# Mutating a nanobody against a bacteriocin immunity protein

The starting design is a nanobody (VHH) that sets all three CDR loops against a mostly helical face of its target, a bacteriocin immunity protein from Lactobacillaceae. None of these binders has been made or tested; their structures and binding are computed predictions.

Target sequence: MSTDKDLTVRANAKQYIDDLYNQLIVRKDQSSELRDITDVLLQSYKKMDDVKNPEALVNRLVNYIRSQALKAKIHFPSDQENLVIELETIGQRAGLNGVYMADYSDKSQFYSLLEKIPKR

Starting design: QVQLVESGGGMVQPGGSLRLSCAASGFTSNYGLMSWVRRAPGKGPEWVSDIGYNGRLIWYADSVKGRFTISRDNAKNTLYLQMNSLKPEDTALYYCARVEMVGGGLELHWGQGTQVTVSS

Numbering runs sequentially along each chain, without an antibody scheme. In CDR1, Y31 rests on target I85, while L33 lies against target Q92, R93 and L96 and makes a backbone hydrogen bond to Q92. In CDR2, D50 forms a salt bridge with target R93, N54 and R56 meet target E86, and L57 and W59 together cover target Y16, T89, I90 and R93. CDR3 residues V99, L106 and L108, with framework W47, gather around target Q92 and A94 to L96.

Each candidate carries mutations to the parent, the best binder so far.

## Candidate 1: S35Y and G52Q

Q: Would S35Y with G52Q strengthen the binder's predicted grip?

A: No, the predicted grip is far weaker. S35 in CDR1 only grazes target L96, as G52 in CDR2 does target T89. The variant cannot be placed reliably, perhaps because one or both sites lack room for a large side chain.

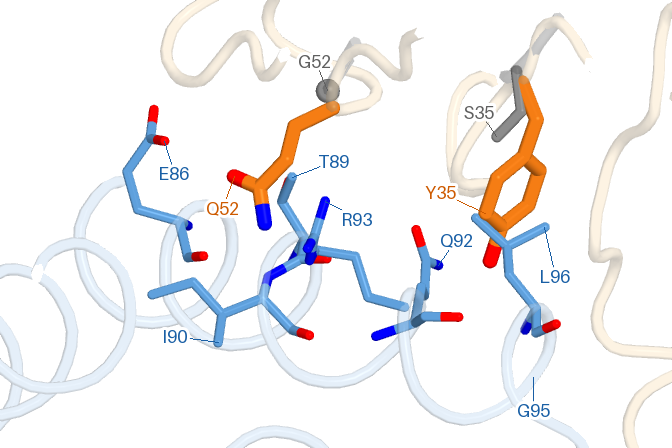
S35Y and G52Q laid onto the parent's pose near target T89 and L96, with old side chains gray, new ones orange and target residues blue. These views use one predicted model apiece and draw its polar contacts as dashes; the text goes by what most predictions agree on, which may be fewer bonds.

## Candidate 2: L33E and N54R

Q: Is the L33E, N54R variant predicted to be a stronger binder than the parent, or a weaker one?

A: A far weaker one in the prediction, with an uncertain pose. Glutamate puts charge where L33 lies against target L96, and arginine replaces the asparagine that hydrogen-bonds to target E86. Opposite charges are nearby for both, but apparently cannot make up for the altered fit.

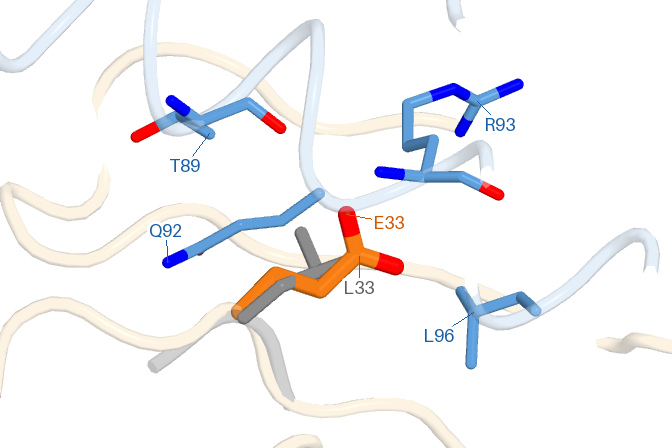
L33E laid onto the parent's pose beside target T89, Q92, R93 and L96.

## Candidate 3: D50Q

Q: Suppose D50Q is introduced. What happens to binding?

A: It is predicted to weaken sharply, and no dependable pose emerges. Neutral glutamine cannot reproduce the salt bridge between D50 and target R93. Since this is the only mutation, that charge pair looks like an anchor of the interface.

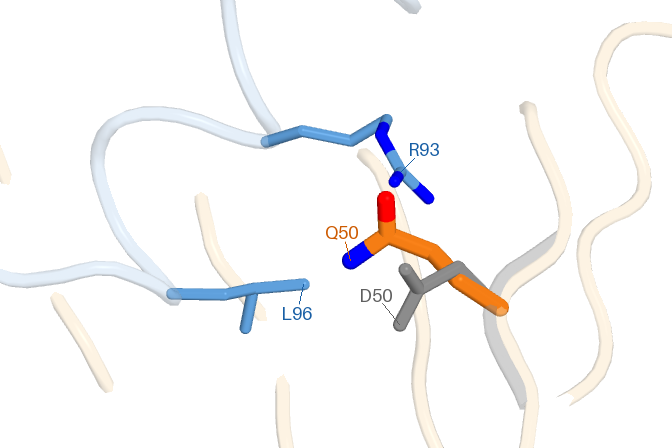
D50Q laid onto the parent's pose beside target R93 and L96.

## Candidate 4: L57N and G105D

Q: Would L57N with G105D tighten the modelled grip?

A: No, the modelled grip loosens greatly. L57 covers target Y16, T89 and I90, a largely nonpolar patch that probably suits asparagine poorly. G105 in CDR3 merely brushes target M101, but without a trustworthy pose neither mutation can be cleared.

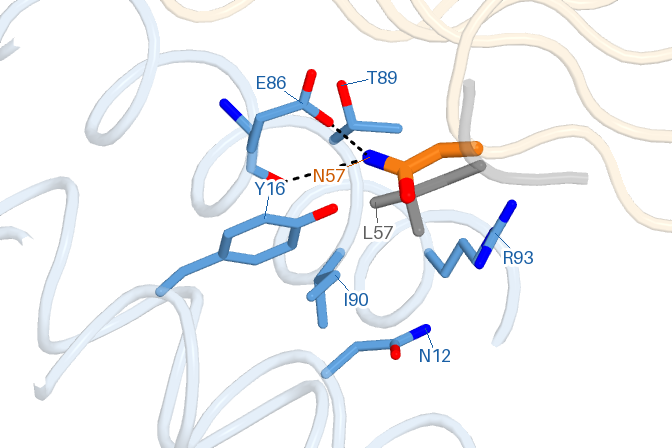
L57N among target Y16, E86, T89 and I90.

## Candidate 5: G52S and L57I

Q: Which describes the G52S, L57I variant: a stronger predicted binder, or a weaker one?

A: A much weaker predicted binder, whose placement is unresolved. Serine adds a side chain beside target T89, and isoleucine moves a branch toward the backbone where L57 meets target Y16 and I90. Such modest changes suggest that CDR2 needs a precise shape here.

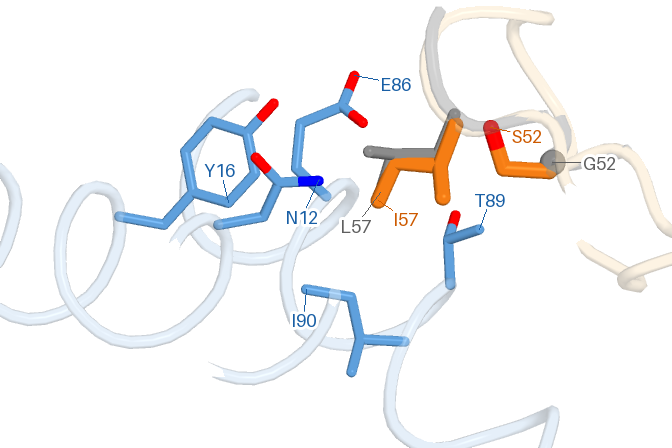
L57I and G52S laid onto the parent's pose near target Y16, T89 and I90.

## Candidate 6: N54D and G105K

Q: Suppose the binder takes N54D and G105K. How does binding respond?

A: Computed binding falls steeply, leaving no clear pose. N54 hydrogen-bonds to target E86, which an aspartate would plausibly repel. Lysine also brings bulk and charge beside target M101, so the cause may be shared.

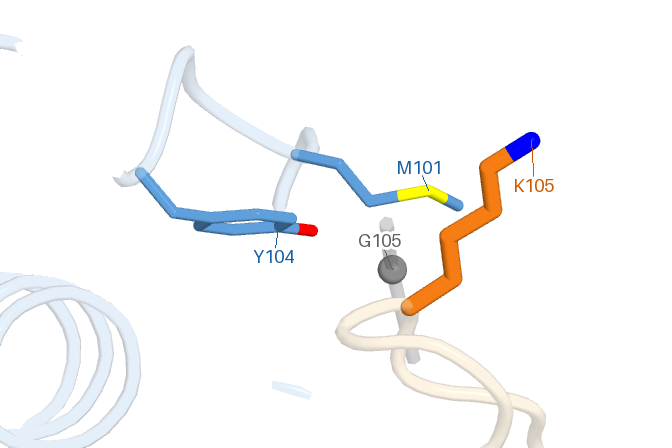
G105K near target M101 and Y104.

## Candidate 7: G104D

Q: Would G104D strengthen the predicted hold on the target?

A: No, it weakens the predicted hold. G104 in CDR3 skims target M101, A102 and Y104, and the variant has no reliable placement. The loop may need glycine's flexibility, or may accommodate a side chain poorly here.

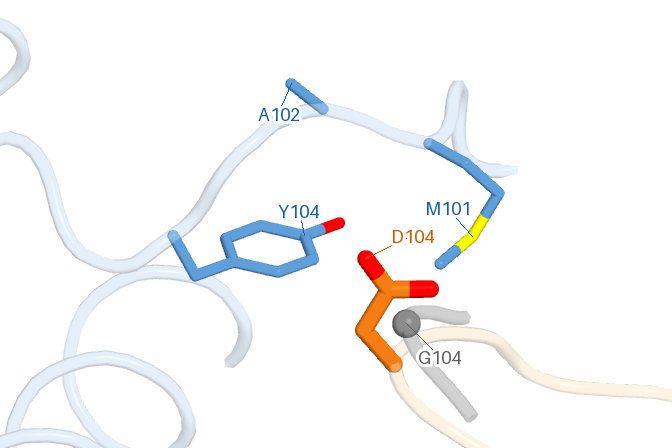
G104D near target M101, A102 and Y104.

## Candidate 8: G52T and W59V

Q: Do G52T and W59V make a stronger modelled binder, or a weaker one?

A: A far weaker modelled binder, with no settled pose. W59 spreads its ring over target T89 and R93, a span valine cannot cover. Threonine at binder position 52 may also crowd target T89.

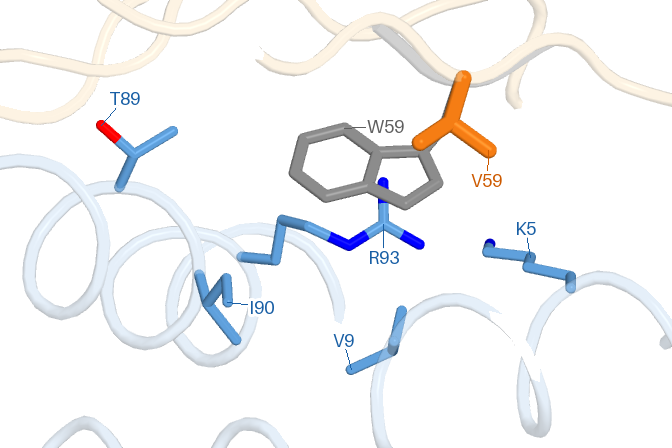
W59V laid onto the parent's pose near target K5, T89 and R93.

## Candidate 9: Y53F and R56V

Q: Suppose Y53F and R56V enter CDR2. What happens to binding?

A: It is predicted to improve, and this candidate becomes the parent. Y53 hardly reaches target I85 and T89, whereas F53 settles against I85, a good match for a nonpolar ring. V56 still contacts target E86, so a positive charge seems unnecessary there. Either mutation could supply the gain.

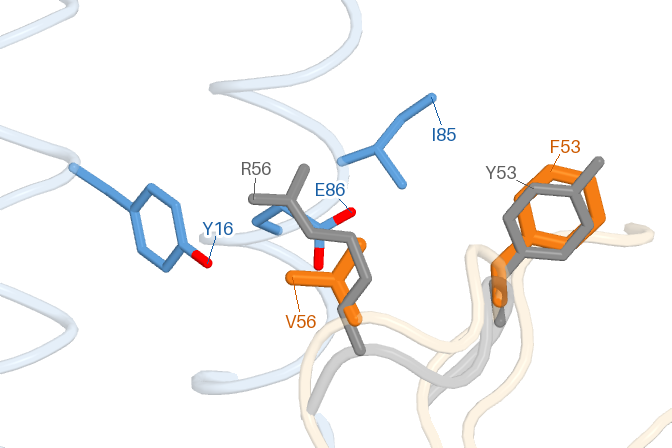
R56V and Y53F with target Y16, I85 and E86.

## Candidate 10: V99F and G104F

Q: Would V99F with G104F firm up the computed grip?

A: No, the computed grip is much weaker. F99 keeps valine's contact with target Q92 and adds G95 and L96, but binder L33 and L108 both lose target L96, as though the ring displaces them. F104 finds no steady partner where glycine grazes target N63, M101 and Y104.

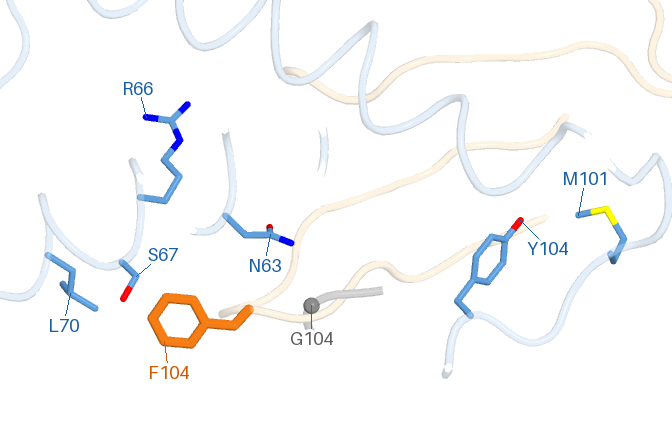
G104F with target N63, M101 and Y104.

## Candidate 11: Y31N and N54T

Q: Is the Y31N, N54T variant expected to bind more strongly than the parent, or less?

A: More strongly, by prediction, and both mutations carry forward. Binder residue 31 trades packing on target I85 for a backbone hydrogen bond to target Q92. T54 keeps the hydrogen bond to target E86 and also packs against it, as suits a side chain with both hydroxyl and methyl groups. Their contributions cannot be separated.

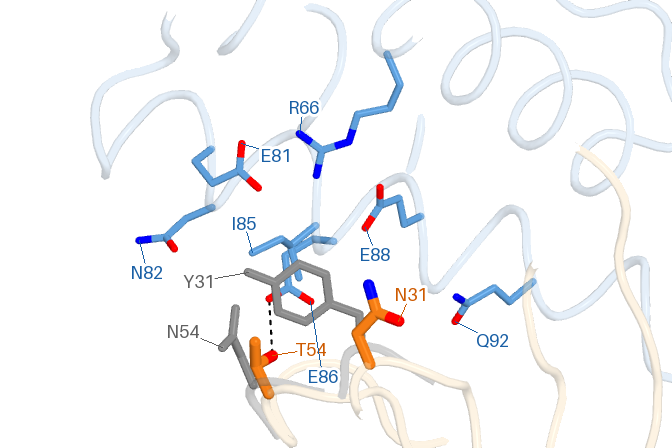
Y31N and N54T with target I85, E86, E88 and Q92.

## Candidate 12: L106A

Q: Suppose L106A is made in CDR3. What becomes of binding?

A: It is expected to weaken. L106 lies across target Q92, A94, G95 and Y100, with a backbone-to-backbone hydrogen bond to Y100. Alanine keeps only a faint touch on target Y100, suggesting that leucine's bulk also holds the loop's backbone in place.

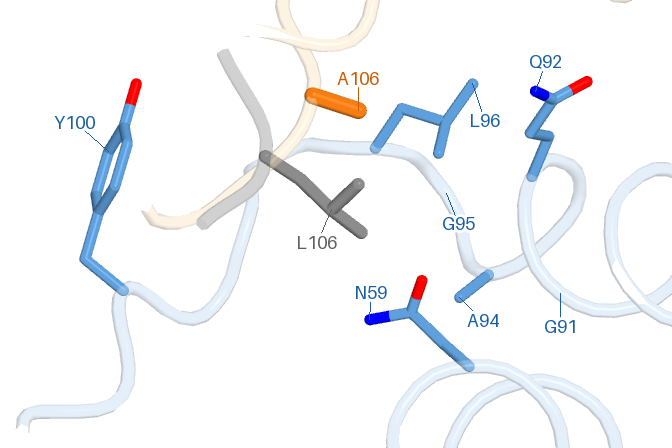
L106A with target Q92, A94, G95 and Y100.

## Candidate 13: L57I and L106M

Q: Would L57I with L106M strengthen predicted binding?

A: No, predicted binding is far weaker. I57 retains target Y16, E86, T89 and I90, while M106 keeps target Q92, A94 and G95 but loses Y100, hydrogen bond included. Binder W59 swaps target T89 for K5, and binder M101 gains target Q92. These rearrangements only partly explain so large a drop.

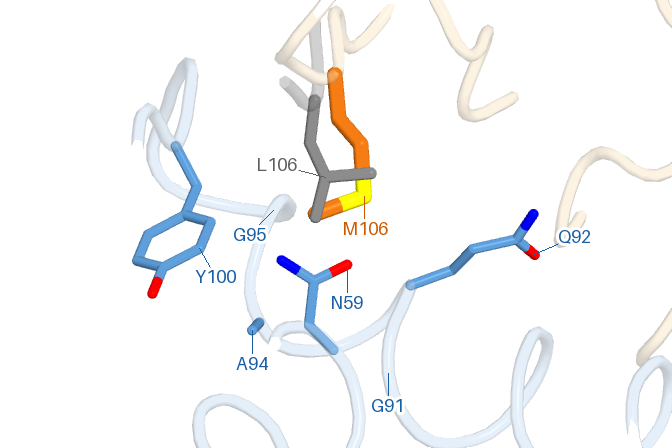
L106M with target Q92, A94, G95 and Y100.

## Candidate 14: N31Y and T54S

Q: Which describes the N31Y, T54S variant: stronger in the model, or weaker?

A: Neither; modelled binding is about equal, and the parent stays. Y31 keeps the backbone hydrogen bond to target Q92, which therefore does not require asparagine. S54 loses threonine's packing on target E86 but preserves the hydrogen bond, possibly the more important interaction.

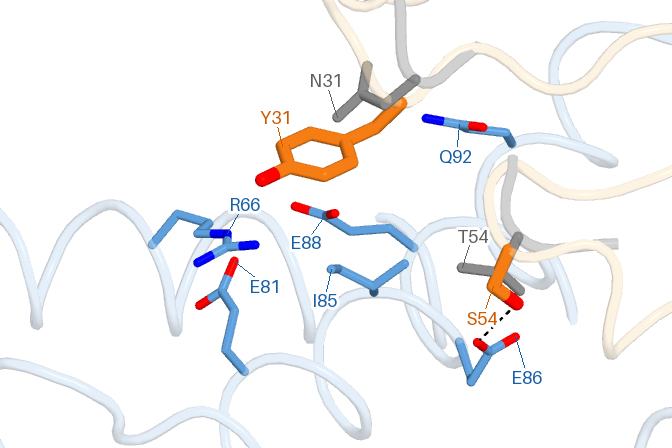
N31Y and T54S with target I85, E86, E88 and Q92.

## Candidate 15: N31Y and G52S

Q: Suppose N31Y comes with G52S. What happens to binding?

A: It is predicted to fall greatly, and the pose becomes uncertain. Tyrosine can preserve the backbone bond from N31 to target Q92, as the previous candidate shows. Suspicion thus falls on serine replacing the glycine beside target T89, though G52S is never tried alone.

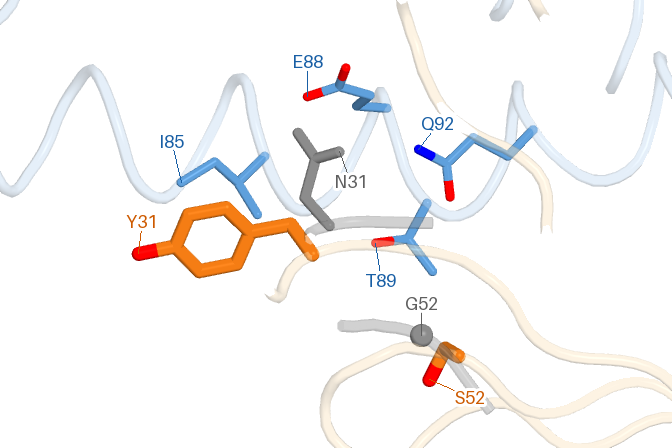
N31Y and G52S with target I85, E88, T89 and Q92.

## Candidate 16: L33V and G104R

Q: Would L33V with G104R improve the modelled grip?

A: No, the modelled grip weakens. V33 keeps target Q92 and its backbone hydrogen bond and gains T89, but loses R93 and L96, probably for lack of reach. R104 leans on target Y104, which glycine only brushes, yet the pair remains a net loss.

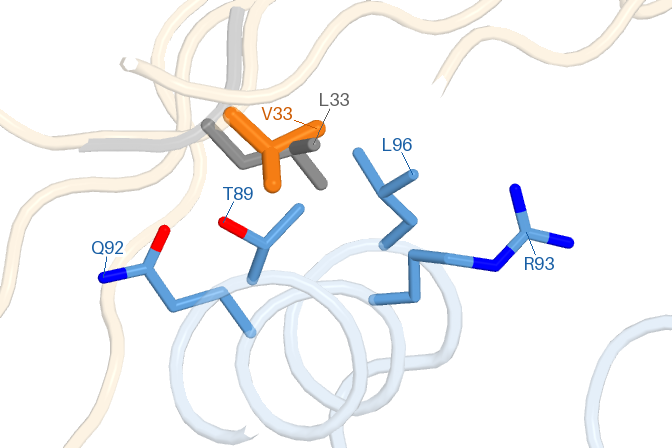
L33V with target T89, Q92, R93 and L96.

## Candidate 17: M101S

Q: Does M101S make a stronger predicted binder, or a weaker one?

A: A stronger predicted binder, which becomes the parent. The CDR3 methionine makes only glancing contact with target N63 and Q92, whereas serine hydrogen-bonds to Q92. A small polar group seems to suit this polar spot, although the pose also shifts and may contribute.

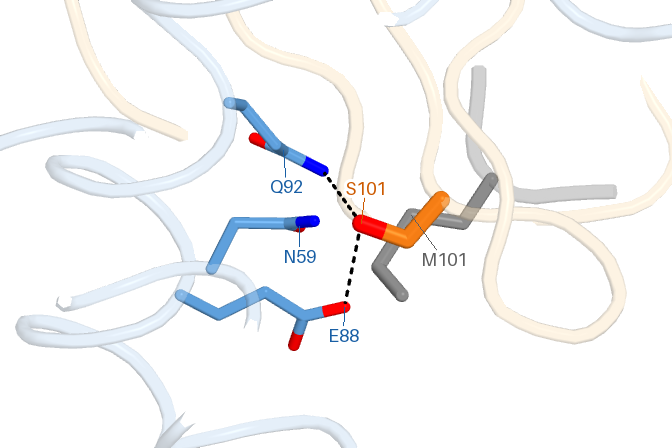
M101S near target N59, E88 and Q92, with the old binder laid onto the new pose.

## Candidate 18: G103Y

Q: Suppose G103Y is introduced. How does binding change?

A: Little change is predicted, and the parent is kept. G103 in CDR3 has no steady partner, and tyrosine just grazes target Y104. The pose shifts, binder W47 leaves target K5, and binder G104 loses its backbone hydrogen bond to target N63, hinting that these contacts are dispensable.

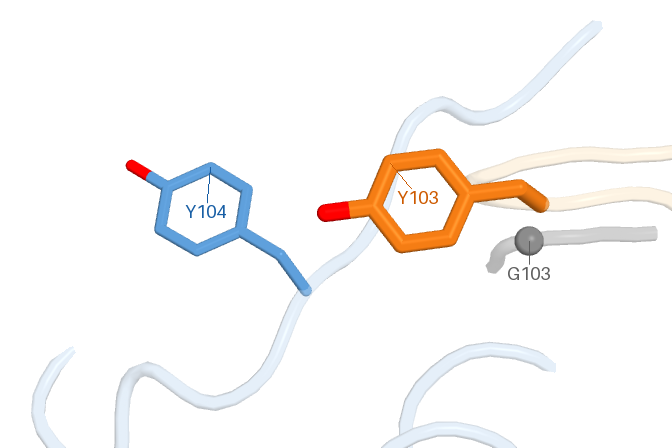
G103Y beside target Y104.

## Candidate 19: N31Y and V99T

Q: Would N31Y with V99T strengthen the computed hold?

A: No, the computed hold weakens, and the pose shifts. Y31 keeps the backbone bond to target Q92 but exchanges a hydrogen bond to target E88 for packing on I85. T99 retains target Q92 while losing G95 and L96, perhaps because its hydroxyl suits that nonpolar surface less than valine's methyl. Either change could be responsible.

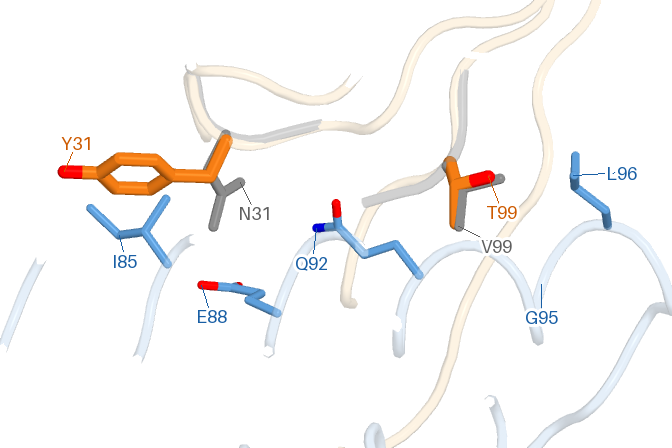
V99T and N31Y with target I85, E88, Q92, G95 and L96.

## The best design and what the target wants

Candidate 17 is the best overall. It carries Y31N, Y53F, N54T, R56V and M101S, has a confidently modelled interface, and is predicted to bind far better than the start.

Final design: QVQLVESGGGMVQPGGSLRLSCAASGFTSNNGLMSWVRRAPGKGPEWVSDIGFTGVLIWYADSVKGRFTISRDNAKNTLYLQMNSLKPEDTALYYCARVESVGGGLELHWGQGTQVTVSS

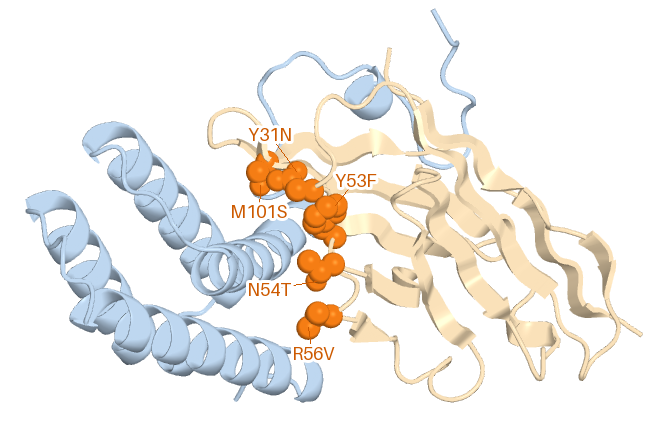
The final complex, with the target pale blue, the binder pale orange and side chains that differ from the start as orange spheres.

The predictions favor a binder centered on the target's helical stretch from I85 to L96. Its polar groups want matched partners: acidic D50 for target R93, a small neutral hydrogen bonder such as T54 for target E86, and S101 for target Q92. Binder N31 and L33 add backbone bonds to target Q92, and N31 also reaches target E88.

Around these, the predictions favor closely fitted nonpolar side chains: L57 on target Y16 and I90, W59 over target T89 and R93, L33, V99 and L108 around target L96, and L106 across target A94 and G95. Binder F53 and V56 are favored as a pair. The evidence is most direct for binder D50, S101, G104 and L106, where single mutations isolate the effect.

The predictions argue against neutralizing binder position 50, shortening 106, or replacing glycine at 104. Paired mutations also warn against replacing the binder's glycines at 52 and 105, putting charge at 54, or reshaping 33, 57, 59 and 99, where even similar side chains can accompany a loss of predicted binding.